Interviewer: The target is a DUF427 domain-containing protein: MAIAKWNGVVLAESESVKEIEGNLYFPPESVNKEYLRESDTRSTCPWKGLAHYFDIVVNGEDNNDAAWSYPEPKEAAKEITGHFAFWKGVEVIP
The starting binder is a nanobody, numbered sequentially along its chain: QVQLVETGGGLVQPGGSLRLSCTASGFTVRNWSQTWYRQAPGKQRELVAVIFFGGSGTNYTDSVRGRFTISRDNTKNMVYLQMNSLKPEDTAVYYCNVMFLDSWGQGTQVTVSS

A model of the two together, with the target as the first chain:
Amino acid sequence: MAIAKWNGVVLAESESVKEIEGNLYFPPESVNKEYLRESDTRSTCPWKGLAHYFDIVVNGEDNNDAAWSYPEPKEAAKEITGHFAFWKGVEVIP
Amino acid sequence: QVQLVETGGGLVQPGGSLRLSCTASGFTVRNWSQTWYRQAPGKQRELVAVIFFGGSGTNYTDSVRGRFTISRDNTKNMVYLQMNSLKPEDTAVYYCNVMFLDSWGQGTQVTVSS
């Protein structure tokens, strides 16, 4: 059971996370979208594709670009389609 | 548990108007972009309109530009599609969507016929 937490709330909880390059990727249905906001930030991984970033908003506090996802990944990463990963101080417990 | 529920479809004569509604739960519509799609019988689902997160930025497919208006009510957590000057070619099932939702609802049928 993996858990992602920040600022007193559970952002995601799943037994079905994928681990790639040291990051846990949470299935889209396991993520609490109430705490997320789209961001204009993008990055490109040569083999995973275009990442979209999201702000985490909890109790009026923002953690900008603290989550990312690949909604349309390249073939080599299609197992994490739509999965979310967290960084920037988000506590991720495997 | 994210859910988007489409309503407001019906039968209307050419030149008529309809307003479709999309009721969202499990996320805040202001924080995400929403898209209307439509699918006519035997055709692929096509993009109709998008409203971008945060503001009121919008875009439309060429065939509906100037006739359809997408809008959002943040207080009710709803998205709308106002359809004016309807044509027979607008006949389709209409769906609303958000990027993280991998399934489609039932949609709402719009039929434009004399």
Where do they meet?

Designer: Mainly along the target's Leu36–Glu38 strand, which the binder's CDR1 residues Asn31, Trp32 and Ser33 hydrogen-bond to. CDR2 lies beside it, while CDR3 reaches target Lys33, Phe54 and Pro71. All structures and binding effects here are computed, not measured. Each trial is compared with the parent sequence, the best design so far.

Interviewer: Would a variant with F53Q and F100G bind better or worse?

Designer: Worse; predicted binding drops. Binder Phe53 in CDR2 packs against target Glu38, Ser39 and Asp40, and Phe100 in CDR3 against Lys33. Both rings go, and no reliable pose emerges to show which matters.

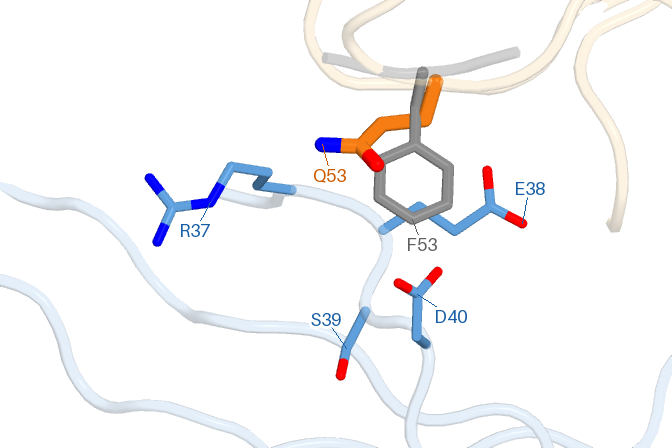
F53Q beside target Arg37 to Asp40, with the old side chain gray, the new one orange and the target blue. In every panel, a dashed line is a polar contact in that particular model; a bond that most other predictions lack is treated as absent in the text.

Interviewer: Would G26E with F53G hurt the binder's grip?

Designer: Yes, it should weaken binding. Binder Gly26 in CDR1 only grazes target Lys33 and Glu34, while glycine at 53 removes a packing surface. The variant's placement is uncertain, so the cause is too.

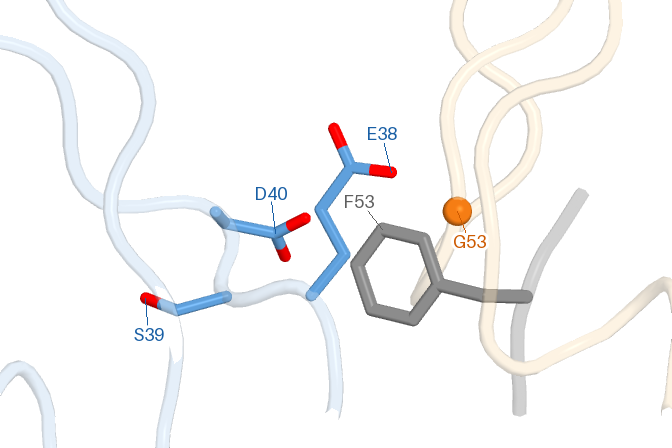
F53G beside target Glu38, Ser39 and Asp40.

Interviewer: With F53A and M99F, is binding tightened or loosened?

Designer: Loosened, by the look of the prediction. Binder Met99 in CDR3 rests on target Phe54 and Pro71. A ring might suit those neighbours, but this pair gives no dependable pose.

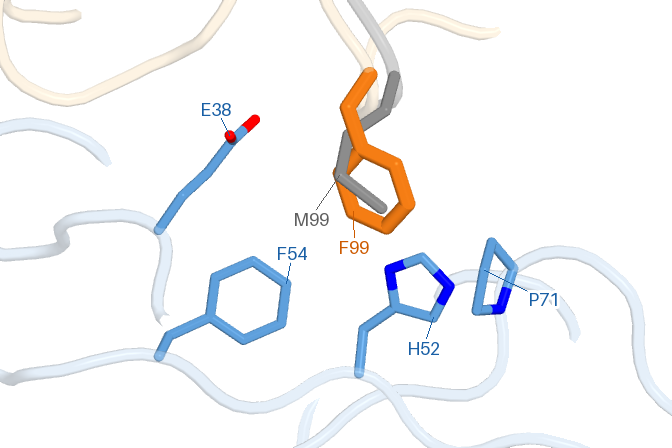
M99F near target Glu38, His52, Phe54 and Pro71.

Interviewer: Do N31H and F53W reduce affinity?

Designer: Yes, predicted affinity falls sharply. Binder Asn31 lies against target Arg37 and pairs backbones with Glu38. Both replacements are bulkier, but without a trustworthy pose I can't blame either.

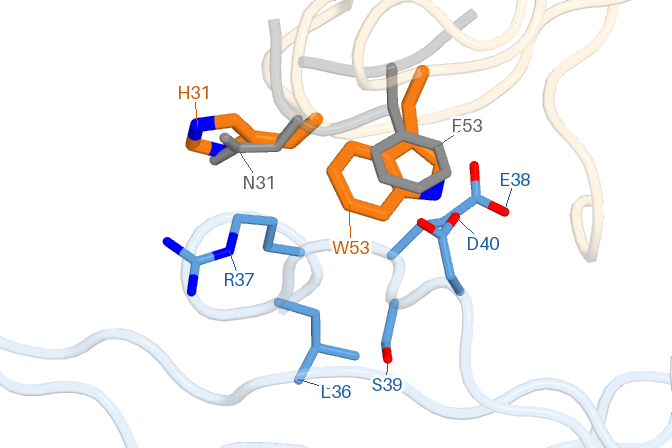
F53W and N31H along target Leu36 to Asp40.

Interviewer: Is F27V with F53Y better or worse than the parent sequence?

Designer: Worse, in the prediction. Binder Phe27 only brushes target Lys33, and tyrosine keeps the ring at 53, yet the pose becomes uncertain. The contacts don't explain it.

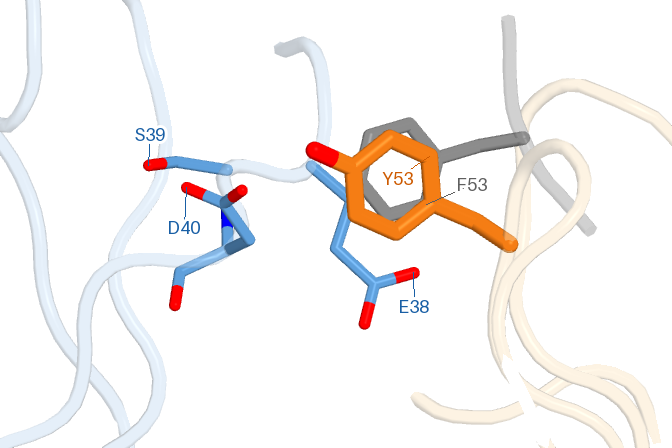
F53Y beside target Glu38, Ser39 and Asp40.

Interviewer: Would N31L with M99N hurt binding?

Designer: Yes, a large loss is expected. Asparagine at binder position 99 may be too short and polar for target Phe54 and Pro71, but position 31 changes too, and no convincing pose remains.

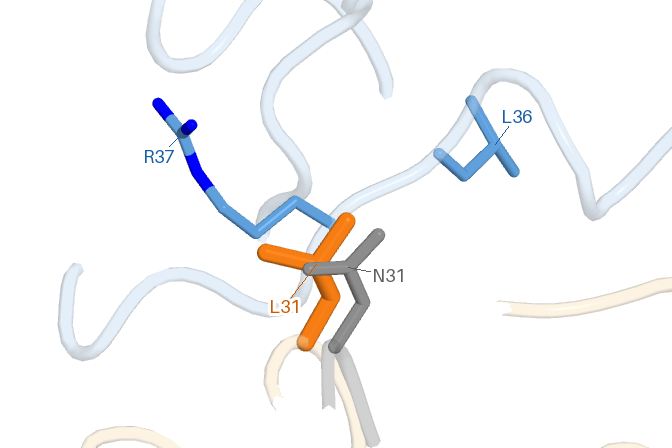
N31L beside target Leu36 and Arg37.

Interviewer: Do T28P and N31W tighten or loosen it?

Designer: They tighten the modelled binding. Binder Trp31 keeps the backbone bond to target Glu38 and extends its packing from Arg37 to Tyr35, Leu36 and Val57, probably thanks to its broad ring. Pro28 skims target Lys33 and Glu34, where threonine had no steady contact, and may stiffen CDR1. Both carry forward.

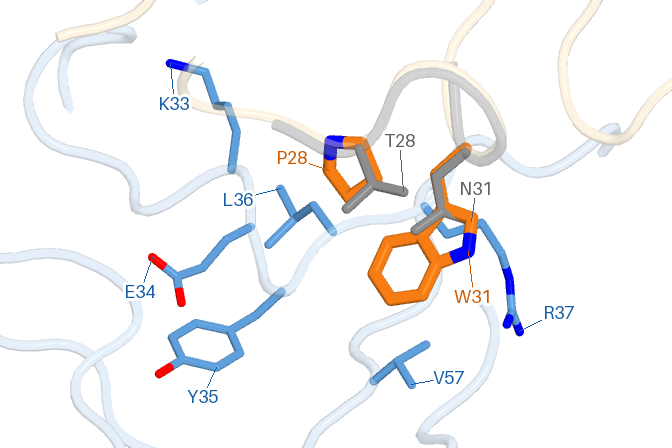
N31W and T28P near target Lys33 to Arg37 and Val57.

Interviewer: Does L101S reduce affinity?

Designer: No, it raises predicted affinity. Binder Leu101 in CDR3 has no lasting target contact, whereas serine's small polar side chain suits target Glu29, and a hydrogen bond forms. Binder Trp32 and Phe100 also gain hydrogen bonds to Lys33, although Trp31 loses Tyr35 and Leu36. Ser101 joins the parent sequence.

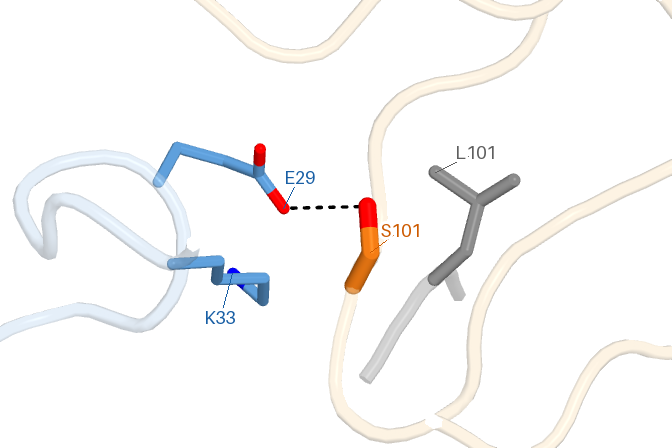
L101S near target Glu29 and Lys33.

Interviewer: Would F100H with D102W bind better or worse?

Designer: Much worse, as predicted. Binder Phe100 now packs among target His52, Phe54, Ser69, Pro71 and Phe84, a largely nonpolar patch that histidine may suit poorly. Replacing binder Asp102 removes a like charge near target Glu29, but their backbone hydrogen bond may go too; the pose is unresolved.

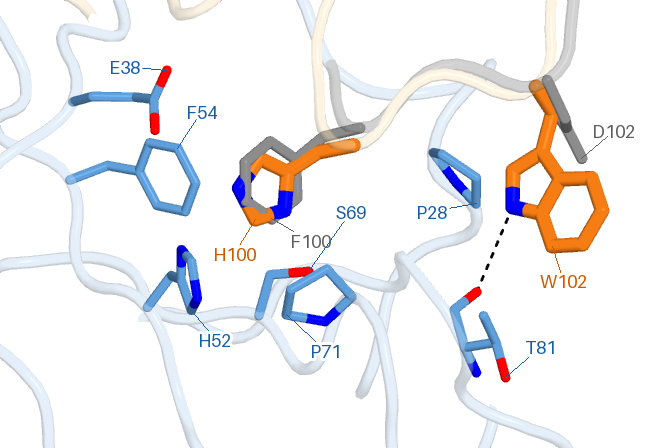
F100H and D102W with target Pro28, Glu38, His52, Phe54, Ser69, Pro71 and Thr81.

Interviewer: Would W31N with F53G hurt the grip?

Designer: Yes, it should weaken binding greatly. The binder gives up one ring against target Arg37 and Val57 and another against Glu38 to Asp40. Lost packing is plausible, though no credible pose confirms it.

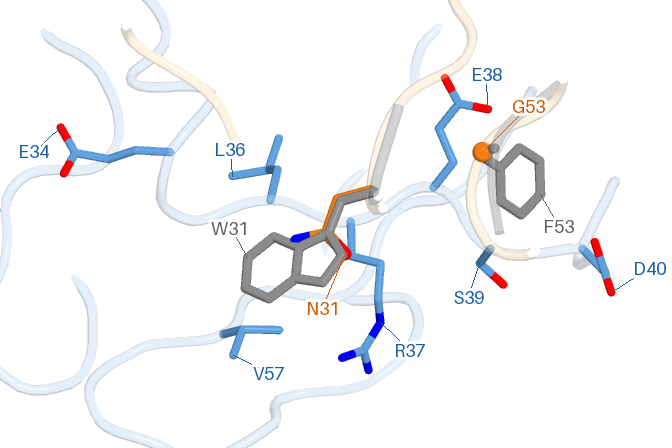
W31N and F53G near target Glu34, Leu36 to Asp40 and Val57.

Interviewer: With S56G and M99Y, is binding tightened or loosened?

Designer: Tightened, going by the prediction. In this parent sequence, binder Met99 only grazes target Lys33 and Glu38. Tyr99 packs against Phe54, Ser69, Pro71, Gly82 and Phe84, and hydrogen-bonds to Ser69 and, through its backbone, Lys33. Binder Phe100 shifts toward target Pro28, Thr81 and Gly82. Position 56 in CDR2 makes no steady contact either way, so tyrosine is the likelier cause. Both are kept.

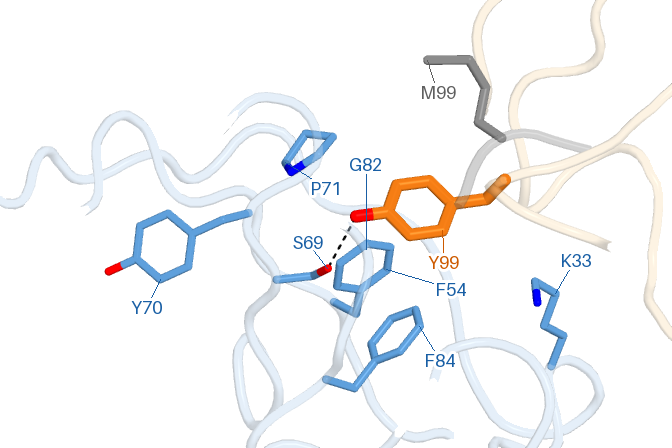
M99Y among target Lys33, Phe54, Ser69, Tyr70, Pro71, Gly82 and Phe84.

Interviewer: Do S33T and F53Y reduce affinity?

Designer: Yes, they reduce computed affinity. Binder Thr33 preserves serine's bonds to target Glu38, and Tyr53 adds hydrogen bonds to Ser39 and Asp40. But binder Tyr99 loses its Phe54 packing and its bonds to Lys33 and Ser69, which may outweigh those gains.

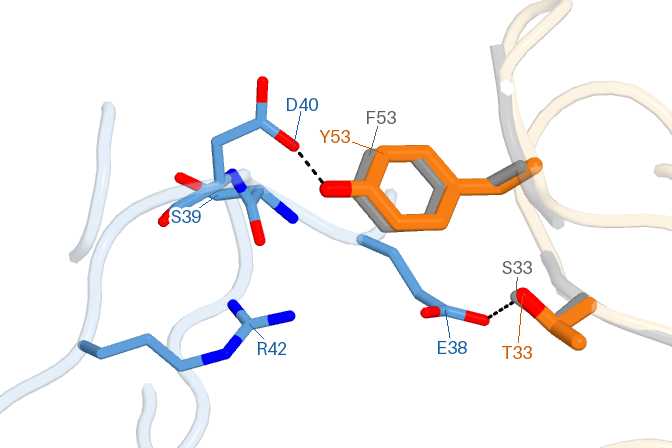
F53Y and S33T near target Glu38, Ser39, Asp40 and Arg42.

Interviewer: I'm deciding whether to order F100Y. Better or worse?

Designer: Far worse; predicted binding drops steeply. Binder Tyr100 gains a hydrogen bond to target Pro71's backbone but loses Pro28 and Thr81, while Tyr99 loses its bonds to Lys33 and Ser69. Accommodating one extra hydroxyl seems to displace both rings.

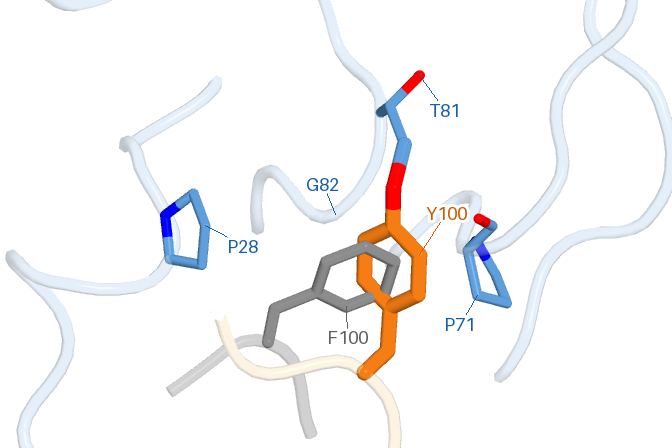
F100Y among target Pro28, Pro71, Thr81 and Gly82.

Interviewer: Would W31F with F100V hurt binding?

Designer: Yes, severely, in the model. Binder Phe31 holds target Arg37 but no longer reaches Val57, and Val100 keeps Pro71 and Gly82 but misses Pro28 and Thr81. Both smaller side chains cover less surface, and either could be responsible.

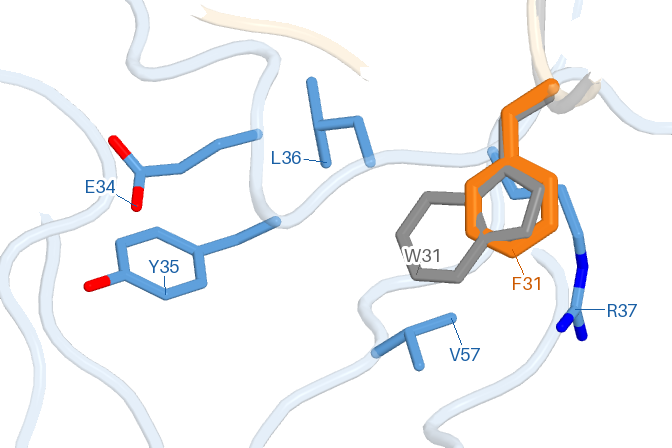
W31F beside target Glu34 to Arg37 and Val57.

Interviewer: Do Q34M and F53A tighten or loosen binding?

Designer: They tighten it, by the look of the model, and both carry forward. Binder Ala53 keeps only target Glu38, position 34 in CDR1 has no steady contact before or after, and binder Gly26 loses a backbone bond to target Glu34. The contacts don't explain the gain. F53A fared worse earlier with M99F, so context seems to matter.

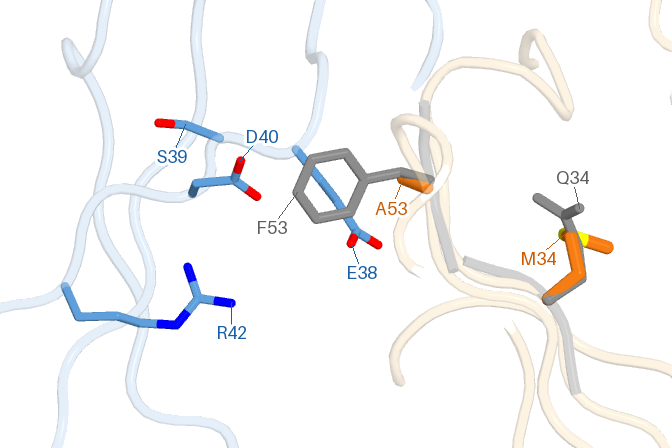
F53A and Q34M with target Glu38, Ser39, Asp40 and Arg42.

Interviewer: Do G26R and S33K reduce affinity?

Designer: Yes, predicted affinity drops a long way. Binder Arg26, like glycine, only skims target Lys33 and Glu34. Binder Lys33 keeps the backbone bond to target Glu38 but loses serine's side-chain bond. That suggests a short hydroxyl fits here better than a long, oppositely charged side chain, though neither substitution is isolated.

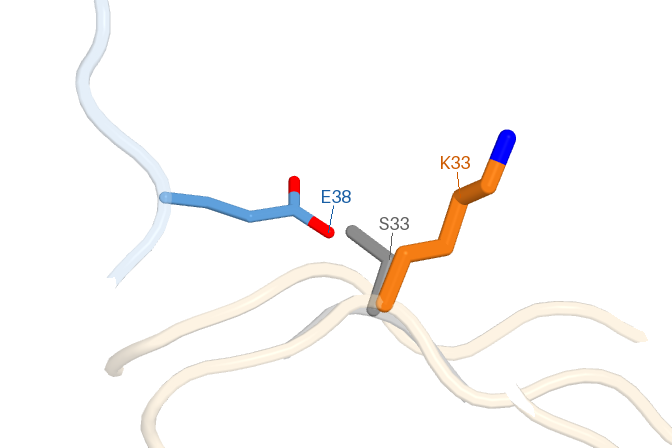
S33K beside target Glu38.

Interviewer: Does Y99V bind better or worse?

Designer: Much worse, in the prediction. Binder Val99 merely brushes target Lys33 and Glu38, giving up tyrosine's packing and hydrogen bonds. Binder Phe100 moves toward target His52 and Phe54, leaving Pro28, Thr81 and Gly82. Tyrosine apparently both fills this patch and positions its neighbour.

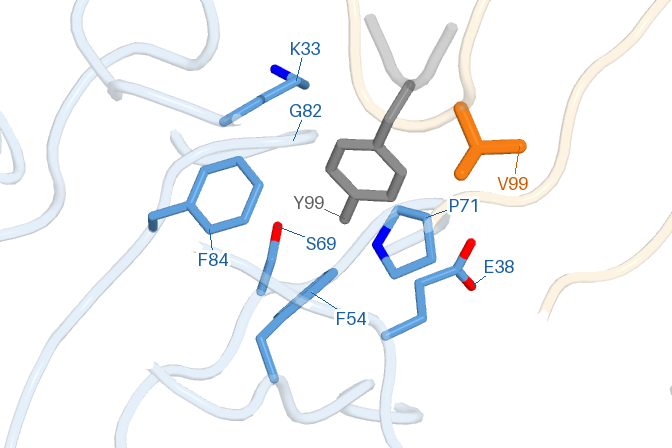
Y99V among target Lys33, Glu38, Phe54, Ser69, Pro71, Gly82 and Phe84.

Interviewer: Which design is best overall?

Designer: The one carrying T28P, N31W, Q34M, F53A, S56G, M99Y and L101S. It is predicted to bind far better than the start, with a confidently modelled interface: QVQLVETGGGLVQPGGSLRLSCTASGFPVRWWSMTWYRQAPGKQRELVAVIFAGGGGTNYTDSVRGRFTISRDNTKNMVYLQMNSLKPEDTAVYYCNVYFSDSWGQGTQVTVSS

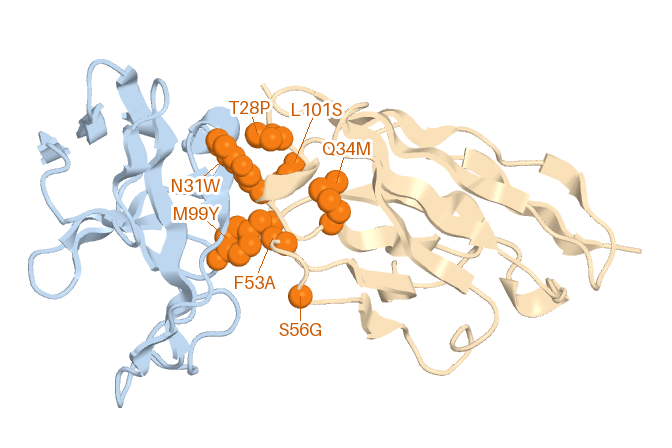
The final complex, with the target pale blue, the binder pale orange and side chains that differ from the start as orange spheres.

Interviewer: What does this target want from a binder?

Designer: The predictions favor CDR1 hydrogen-bonded along the target's Leu36–Glu38 strand. That means a broad ring at binder position 31 covering Arg37 and Val57, Trp32 against Lys33, Leu36, Phe54 and Phe84, and a small hydroxyl at 33 for Glu38. In CDR3 they favor tyrosine at 99, packing on Phe54, Pro71 and Phe84 and bonding to Ser69, beside phenylalanine at 100 against Pro28, Pro71, Thr81 and Gly82. Serine beats leucine at 101, though its Glu29 bond is not evident in the final model, and position 53 can be small, at least alongside Met34.

They disfavor valine at 99, tyrosine at 100 and, less certainly, smaller residues at 31 or 100 and lysine at 33. Above all, they argue against adding hydrogen bonds at the cost of Tyr99's fit.